Designing a minibinder against the DUF1902 domain-containing protein of a Nitrospirota bacterium

Target sequence: MSPSIKLNIVVYKEGEEWIAHCLQMDIVATGKSAKAVEDDMIALIKAQVRFAIDNGNMENVFKPAPSEIWSMIGHAKRCALRSIRPLIPHKKEFIPPVKEVEFCFA

Starting binder sequence: MSKEEKEVKEALEKAKELAKELGKSVEVDIIEKGNVVAFFISPDRKQYRPIPLKVIKNPKLLKKFKKRIGLN

A model of the two together, with the target as the first chain:
């Protein structure tokens, strides 16, 4: 079994805006629906990882979100797992591919 | 120039202004579904964050997320 990375995203509504926040990369997306913000978050994650691969410093994509965002997981009403096309770092970086994202709706 | 192209250009200029304030550089990428993002990149290129141009061009959203790009 090959190791892979699963990212955790908290999705919540703040006022009229939907917000998605990736816990392991501290990336934020906003949108007018939960679906829109999920899709935009996946696109942002892909962009961040491609940028890191192109610069050969994949380890620097991992930056924890603020602790108050992490705590929202405990209040999530539901979570949904999505598989994505693997985002594969250069082999010499020894970082597993990102293959899954889990959206937790708080 | 189309209205869409003008809006992207204005948002890019705003992104450059923000990057200058932060002591960072900015690089632009077009990602899935035609979304445009600005990468705010530290001088040593070890810290970087993609910010959608739609956030940059929206003053309310930008104020809310300014800390994410190191503005405060």
């Amino acid at each position: 079994m090959s190791p892979s990375i699963k990212l955790n995203i908290v999705v919540y509504k703040e006022g009229e805006e939907w917000i998605a926040h990736c816990l392991q990369m501290d990336i934020v997306a906003t949108g007018k629906s939960a679906k829109a913000v999920e899709d935009d978050m996946i696109a942002l994650i892909k962009a961040q990882v491609r940028f890191a691969i192109d610069n050969g410093n994949m380890e620097n994509v991992f930056k924890p979100a603020p602790s108050e965002i992490w705590s929202m997981i405990g209040h999530a009403k539901r979570c949904a797992l999505r598989s994505i096309r693997p985002l594969i770092p250069h082999k010499k970086e020894f970082i597993p591919p990102v293959k899954e994202v889990e959206f937790c709706f708080a | 120039m189309s209205k869409e192209e003008k809006e992207v250009k204005e948002a890019l200029e705003k992104a450059k202004e923000l990057a200058k304030e932060l002591g960072k550089s900015v690089e632009v990428d077009i990602i899935e579904k035609g979304n445009v993002v600005a990468f705010f990149i530290s001088p040593d290129r070890k810290q970087y964050r993609p910010i959608p141009l739609k956030v940059i061009k929206n003053p309310k959203l930008l104020k809310k997320f300014k800390k994410r790009i190191g503005l405060n």

All structures and binding changes described here were computed, and none was checked by experiment.

1. The first candidate carried N58R, in a binder loop, and its predicted binding was far weaker than the starting design's. Asn58 had made no steady contact with the target, and the arginine variant could not be placed with confidence, so the contacts did not explain the drop.

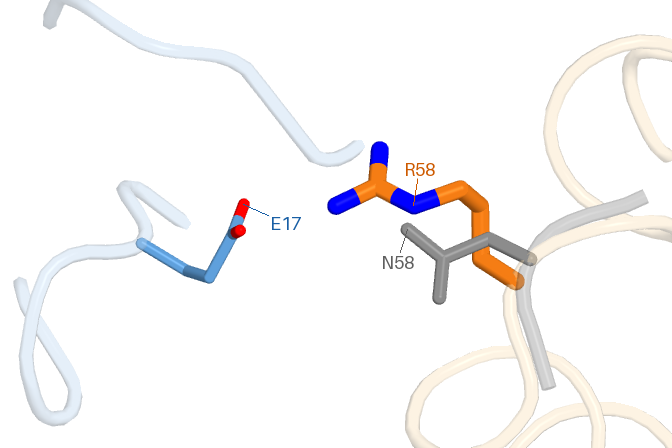
N58R overlaid on the earlier pose near target Glu17, with the old side chain gray, the new one orange and target residues blue. Here and below, any dashes link polar atoms that lie close in one sampled model; some don't hold up in repeat predictions, and the text doesn't count them.

2. E32Q, in the first strand, ranked far lower than the starting design. Glu32 had formed a salt bridge with target Lys46. No reliable pose emerged for the variant, but glutamine has a similar shape without the charge, which suggested that the charge mattered.

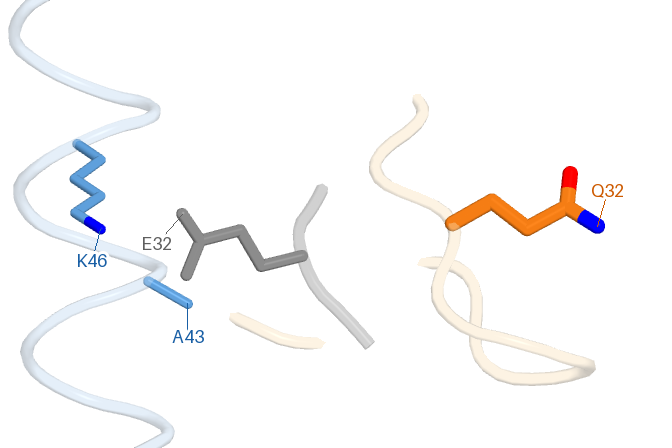
E32Q superimposed on the earlier pose, beside target Ala43 and Lys46.

3. With L61I, in the third helix, predicted affinity fell sharply. Leu61 had rested against target Glu17. Isoleucine branches closer to the backbone and may have suited the helix less well, although the modelled complex was too uncertain to tell.

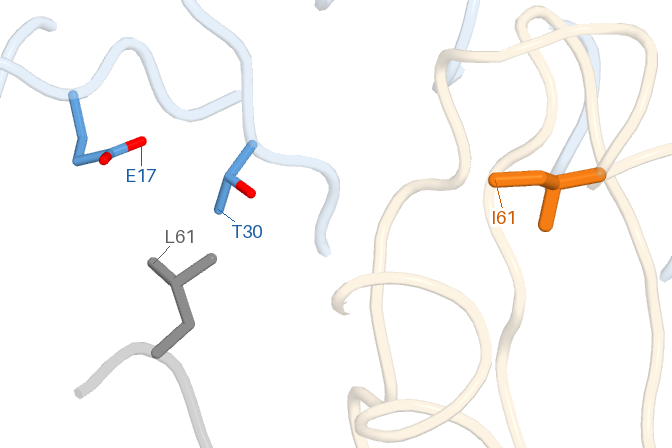
L61I laid onto the earlier pose, with target Glu17 and Thr30.

4. D29E/P50M was predicted to boost binding greatly and became the best design so far. In the first strand, Asp29 had lacked a steady partner, whereas the longer Glu29 formed a salt bridge with target Arg50. In the third strand, Met50 kept proline's contacts with target Leu44 and Gln48 and added Ile27 and Ala47. The flexible methionine probably filled this largely nonpolar patch better, but neither mutation was tested alone.

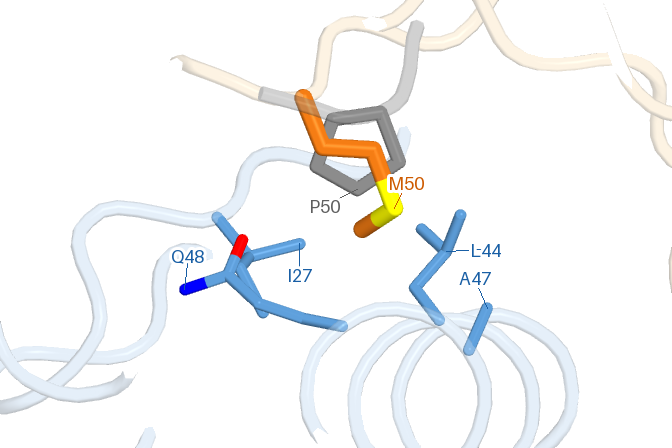
P50M among target Ile27, Leu44, Ala47 and Gln48.

5. Adding R49Y/N58R left predicted binding about the same, and the pair was not kept. In the third strand, Arg49 had paired with target Asp26 while lying near the like charge of Lys63; tyrosine packed against both and hydrogen-bonded to Asp26. Arg58 formed a salt bridge with target Glu17, which asparagine had only grazed. The penalty seen with N58R in the first candidate thus seemed to depend on the surrounding sequence.

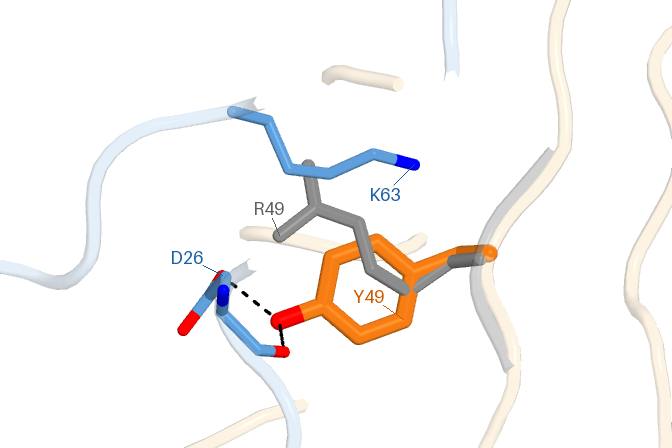
R49Y beside target Asp26 and Lys63.

6. F39I/R49N/K64N/R68W was predicted to impair binding severely and gave no dependable pose. Phe39, in the second strand, had touched target Phe51. Binder Arg49 and Arg68 had formed salt bridges with target Asp26, and binder Lys64 with target Glu14. Stripping positive charges from this acidic region was a plausible cause, though it could not be separated from the loss of the aromatic ring.

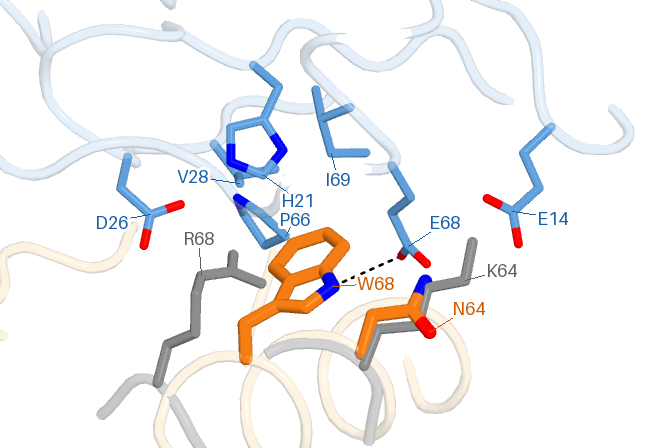
R68W and K64N, with nearby target residues including Glu14, His21, Asp26 and Pro66.

7. N35L/Y48F/N58R/K64Y ranked higher, and all four mutations were carried forward. In the second strand, Leu35 replaced a hydrogen bond to target Asp40 with packing against Asp40 and Leu44. Phe48, in the third strand, kept tyrosine's place among target Gln48, Phe51, Ala52, Asn57 and Asn60, and Arg58 again paired with target Glu17. In the third helix, Tyr64 gave up lysine's salt bridge to target Glu14 but lay against His21 and Pro66 and hydrogen-bonded to Asp26. Broader packing may have helped, though the gain belonged to the set.

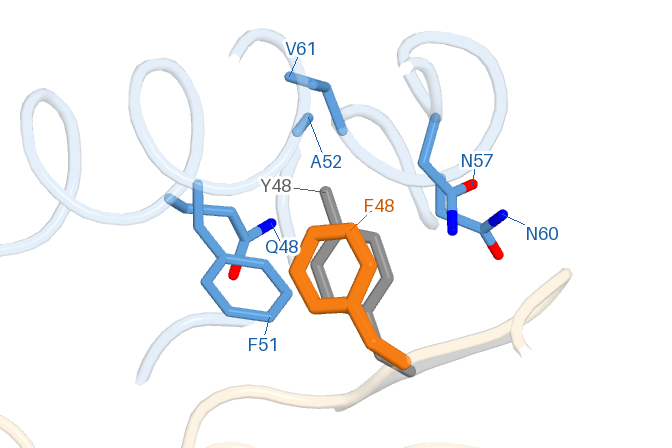
Y48F surrounded by target Gln48, Phe51, Ala52, Asn57, Asn60 and Val61.

8. Predicted binding was far weaker with E29A/F39L/F48G/L61A, and the binder's placement became uncertain. Every mutation shrank a side chain that had met the target: Glu29 at Arg50, Phe39 at Phe51, Phe48 across the patch around Phe51, and Leu61 at Thr30. Glycine probably left a hollow and loosened the strand, but its share of the loss was unknown.

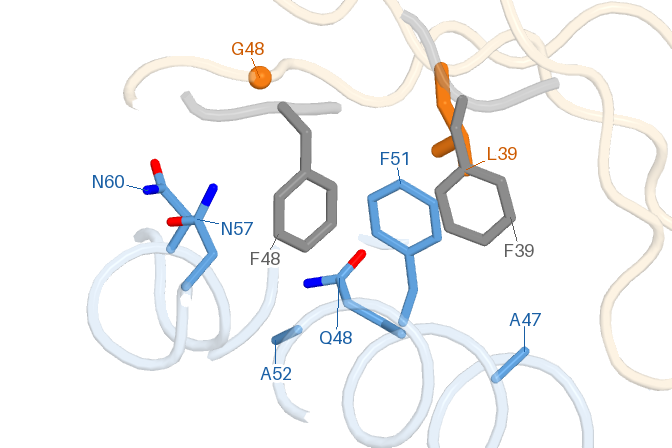
F48G and F39L overlaid on the earlier pose, near target residues including Gln48, Phe51 and Asn57.

9. L35Q/R49Y ranked about level with the best design so far and was set aside. Gln35 covered target Asp40 and Leu44 as leucine had, and Tyr49 again exchanged the salt bridge to target Asp26 for hydrogen bonds and packing. Either way of engaging that aspartate appeared acceptable.

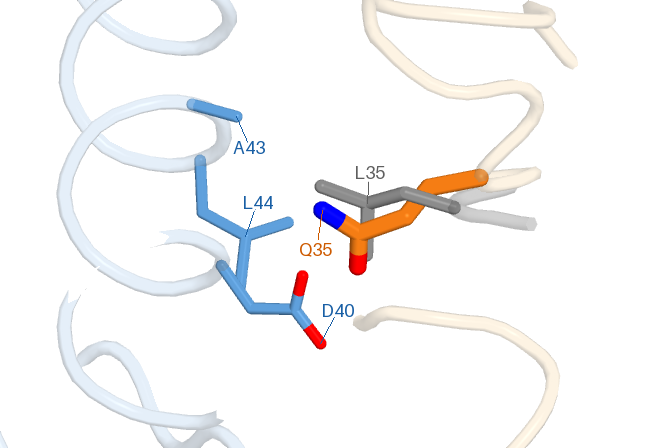
L35Q next to target Asp40, Ala43 and Leu44.

10. L35K/K54H was predicted to diminish binding greatly, and no trustworthy pose was found. Leu35 had lain against target Asp40 and Leu44, while Lys54, in the second helix, had formed a salt bridge with that same aspartate. The shorter, mostly neutral histidine may have lost this pairing, and a charged Lys35 may have been poorly suited to target Leu44.

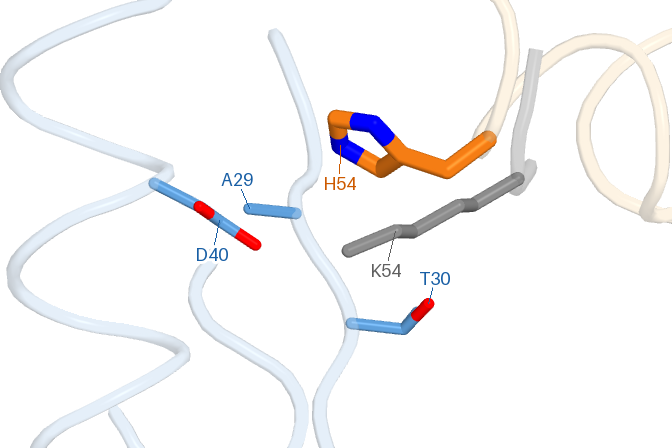
K54H with target Ala29, Thr30 and Asp40.

11. Predicted affinity fell steeply with K46Y/I69L, both in loops. Tyr46 kept the backbone hydrogen bond to target Asn60 and added contacts with Asn57, while binder position 69 had no steady partner before or after. Elsewhere, binder Glu29 lost target Arg50, and binder Ile31 lost target Ala43 and Ala47. The local gain may have come at the cost of unseating the first strand.

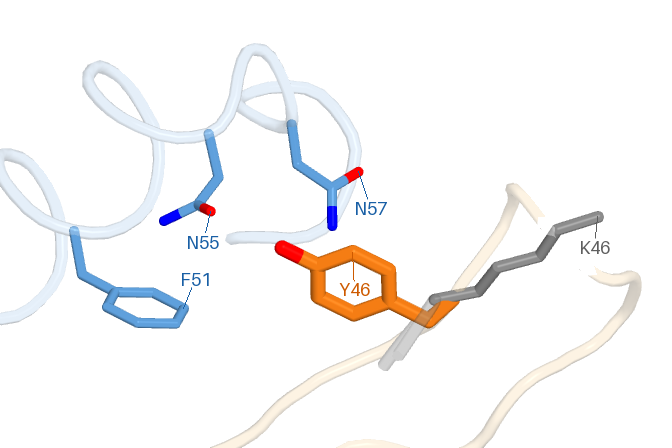
K46Y near target Phe51, Asn55 and Asn57.

12. K24W, a lone loop mutation, was predicted to improve binding and was kept. Neither lysine nor tryptophan made steady contact with the target. Elsewhere, binder Lys60 gained a salt bridge to target Glu14, and binder Tyr64 gained a hydrogen bond to target His21 and packing against Asp26. The benefit was presumably indirect, by a route the contacts did not reveal.

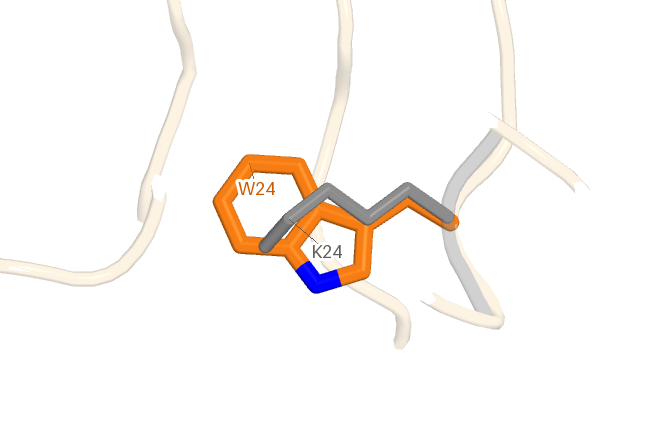
K24W, with no target residue close enough to be drawn.

13. L35Q, now tried alone, made little difference to predicted affinity, so leucine stayed. Glutamine preserved the packing against target Asp40 and Leu44 and added a hydrogen bond to the Asp40 backbone, while binder Lys60 lost its salt bridge to target Glu14. An extra hydrogen bond need not bring a net gain, since polar groups give up water to form one.

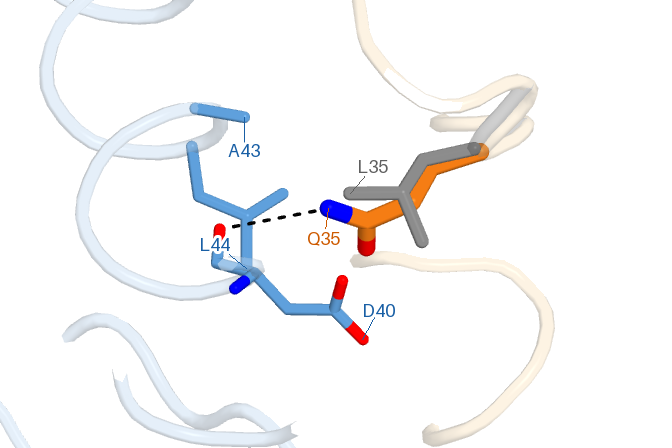
L35Q alongside target Asp40, Ala43 and Leu44.

14. The candidate with E29D/L61F ranked about the same and was not adopted. The shorter Asp29 lost target Arg50, and the salt bridge from binder Glu32 to target Lys46 also disappeared. Phe61 kept leucine's contacts with target Val28 and Thr30 and reached Ile19 as well. Added packing may have offset the lost charge pairs, or neither change may have mattered much.

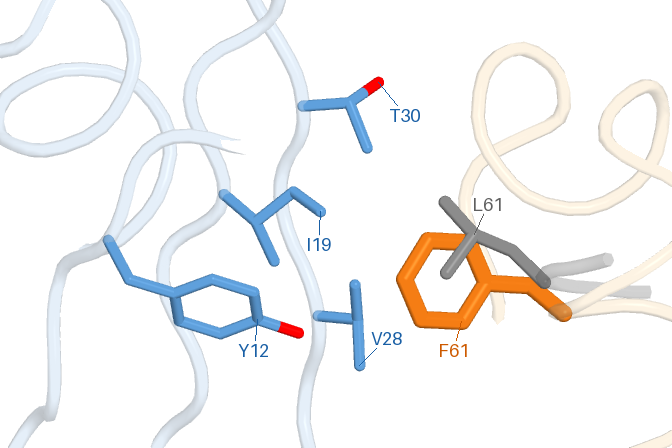
L61F facing target Tyr12, Ile19, Val28 and Thr30.

15. F48Y/M50Y/V55Y/R68K ranked far lower. Tyr48 no longer packed against target Gln48 or Asn60, and Tyr50 lost methionine's contacts with target Ile27 and Leu44. In the second helix, Val55 had touched target Val28, whereas tyrosine met Ala29, Thr30 and Asp40. Lys68 kept the salt bridge to target Asp26 but lacked arginine's reach to Pro64 and Pro66. New hydrogen bonds formed, yet they apparently could not make up for the disturbed packing.

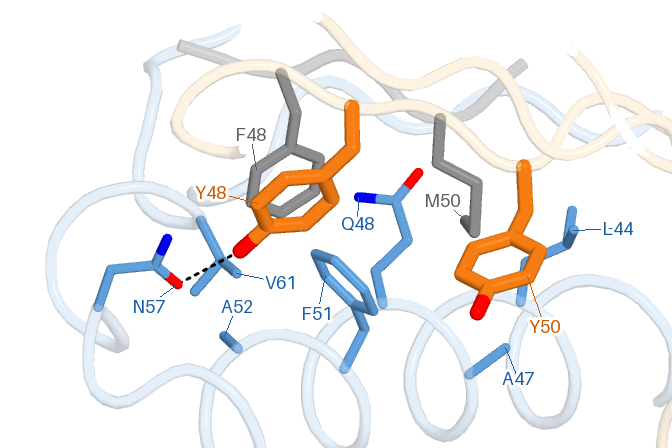
F48Y and M50Y with target residues including Leu44, Ala47, Gln48 and Phe51.

16. Predicted binding was weaker with R49M/R58Y. Met49 only brushed target Asp26 and Lys63, and Tyr58 replaced the salt bridge to target Glu17 with a hydrogen bond. Unlike the tyrosine tried earlier at binder position 49, methionine offered Asp26 no polar substitute for arginine, which may have contributed.

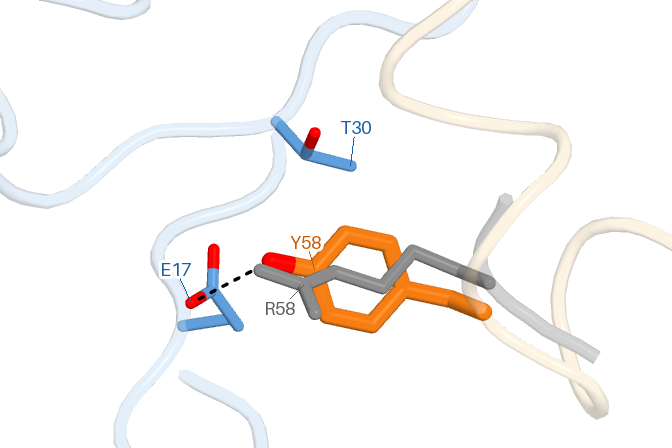
R58Y beside target Glu17 and Thr30.

17. E29L/E32F/K46I/L61Q was predicted to impair binding heavily, leaving no reliable model of the complex. The mutations removed the glutamates paired with target Arg50 and Lys46, changed a loop residue that had made a backbone hydrogen bond with target Asn60, and put a polar group where leucine had met target Val28 and Thr30. Any of these could have played a part.

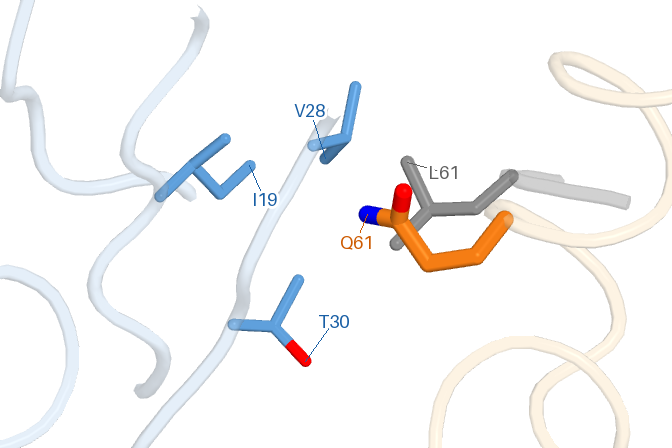
L61Q with target Ile19, Val28 and Thr30.

18. With K54R, predicted affinity was essentially unchanged, and lysine was retained. Arginine kept the salt bridge to target Asp40 and added packing and a backbone hydrogen bond at Thr30. The shared positive charge seemed to matter more than these extra contacts.

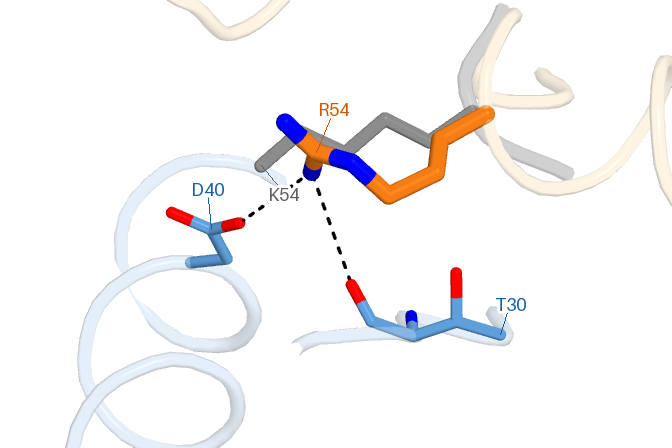
K54R near target Thr30 and Asp40.

The best design overall was candidate 12, which carried K24W/D29E/N35L/Y48F/P50M/N58R/K64Y. It ranked far higher than the starting design, and its interface was predicted with confidence.

Final binder sequence: MSKEEKEVKEALEKAKELAKELGWSVEVEIIEKGLVVAFFISPDRKQFRMIPLKVIKRPKLLKYFKKRIGLN

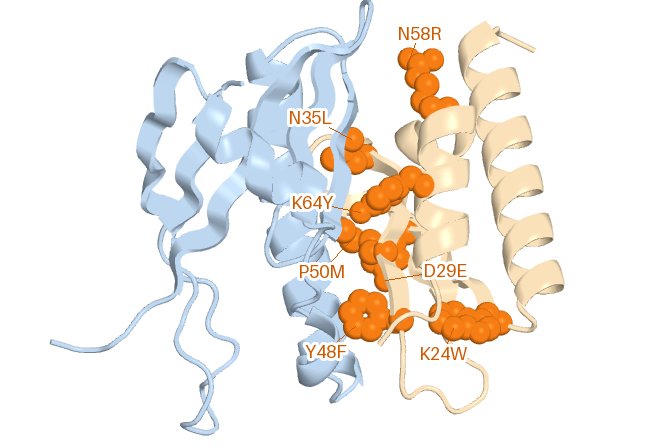
The whole final complex, with the target pale blue, the binder pale orange and side chains that differ from the start as orange spheres.

The predictions favored a binder with a nonpolar center: Ile31, Met50 and Pro52 around target Leu44, and Phe39, Ile41 and Phe48 around target Phe51. Beside it, binder Val55, Leu61 and Phe65 covered target Val28, while binder Tyr64 offered a ring and a hydroxyl to target His21, Asp26 and Pro66. Complementary charges surrounded these patches. Binder Glu29 and Glu32 faced target Arg50 and Lys46, binder Arg49 and Arg68 met target Asp26, and binder Lys54, Arg58 and Lys60 met target Asp40, Glu17 and Glu14, respectively. Tryptophan was favored at binder position 24 despite lying outside the interface.

On the binder, the predictions tolerated Gln35 and Arg54 singly, and Tyr49 and Phe61 alongside other mutations. They disfavored removing several salt bridges together, shrinking the central aromatic residues, or crowding positions 50 and 55 with tyrosine, although these lessons came from combined mutations. Even the conservative E32Q and L61I were strongly disfavored in the starting design.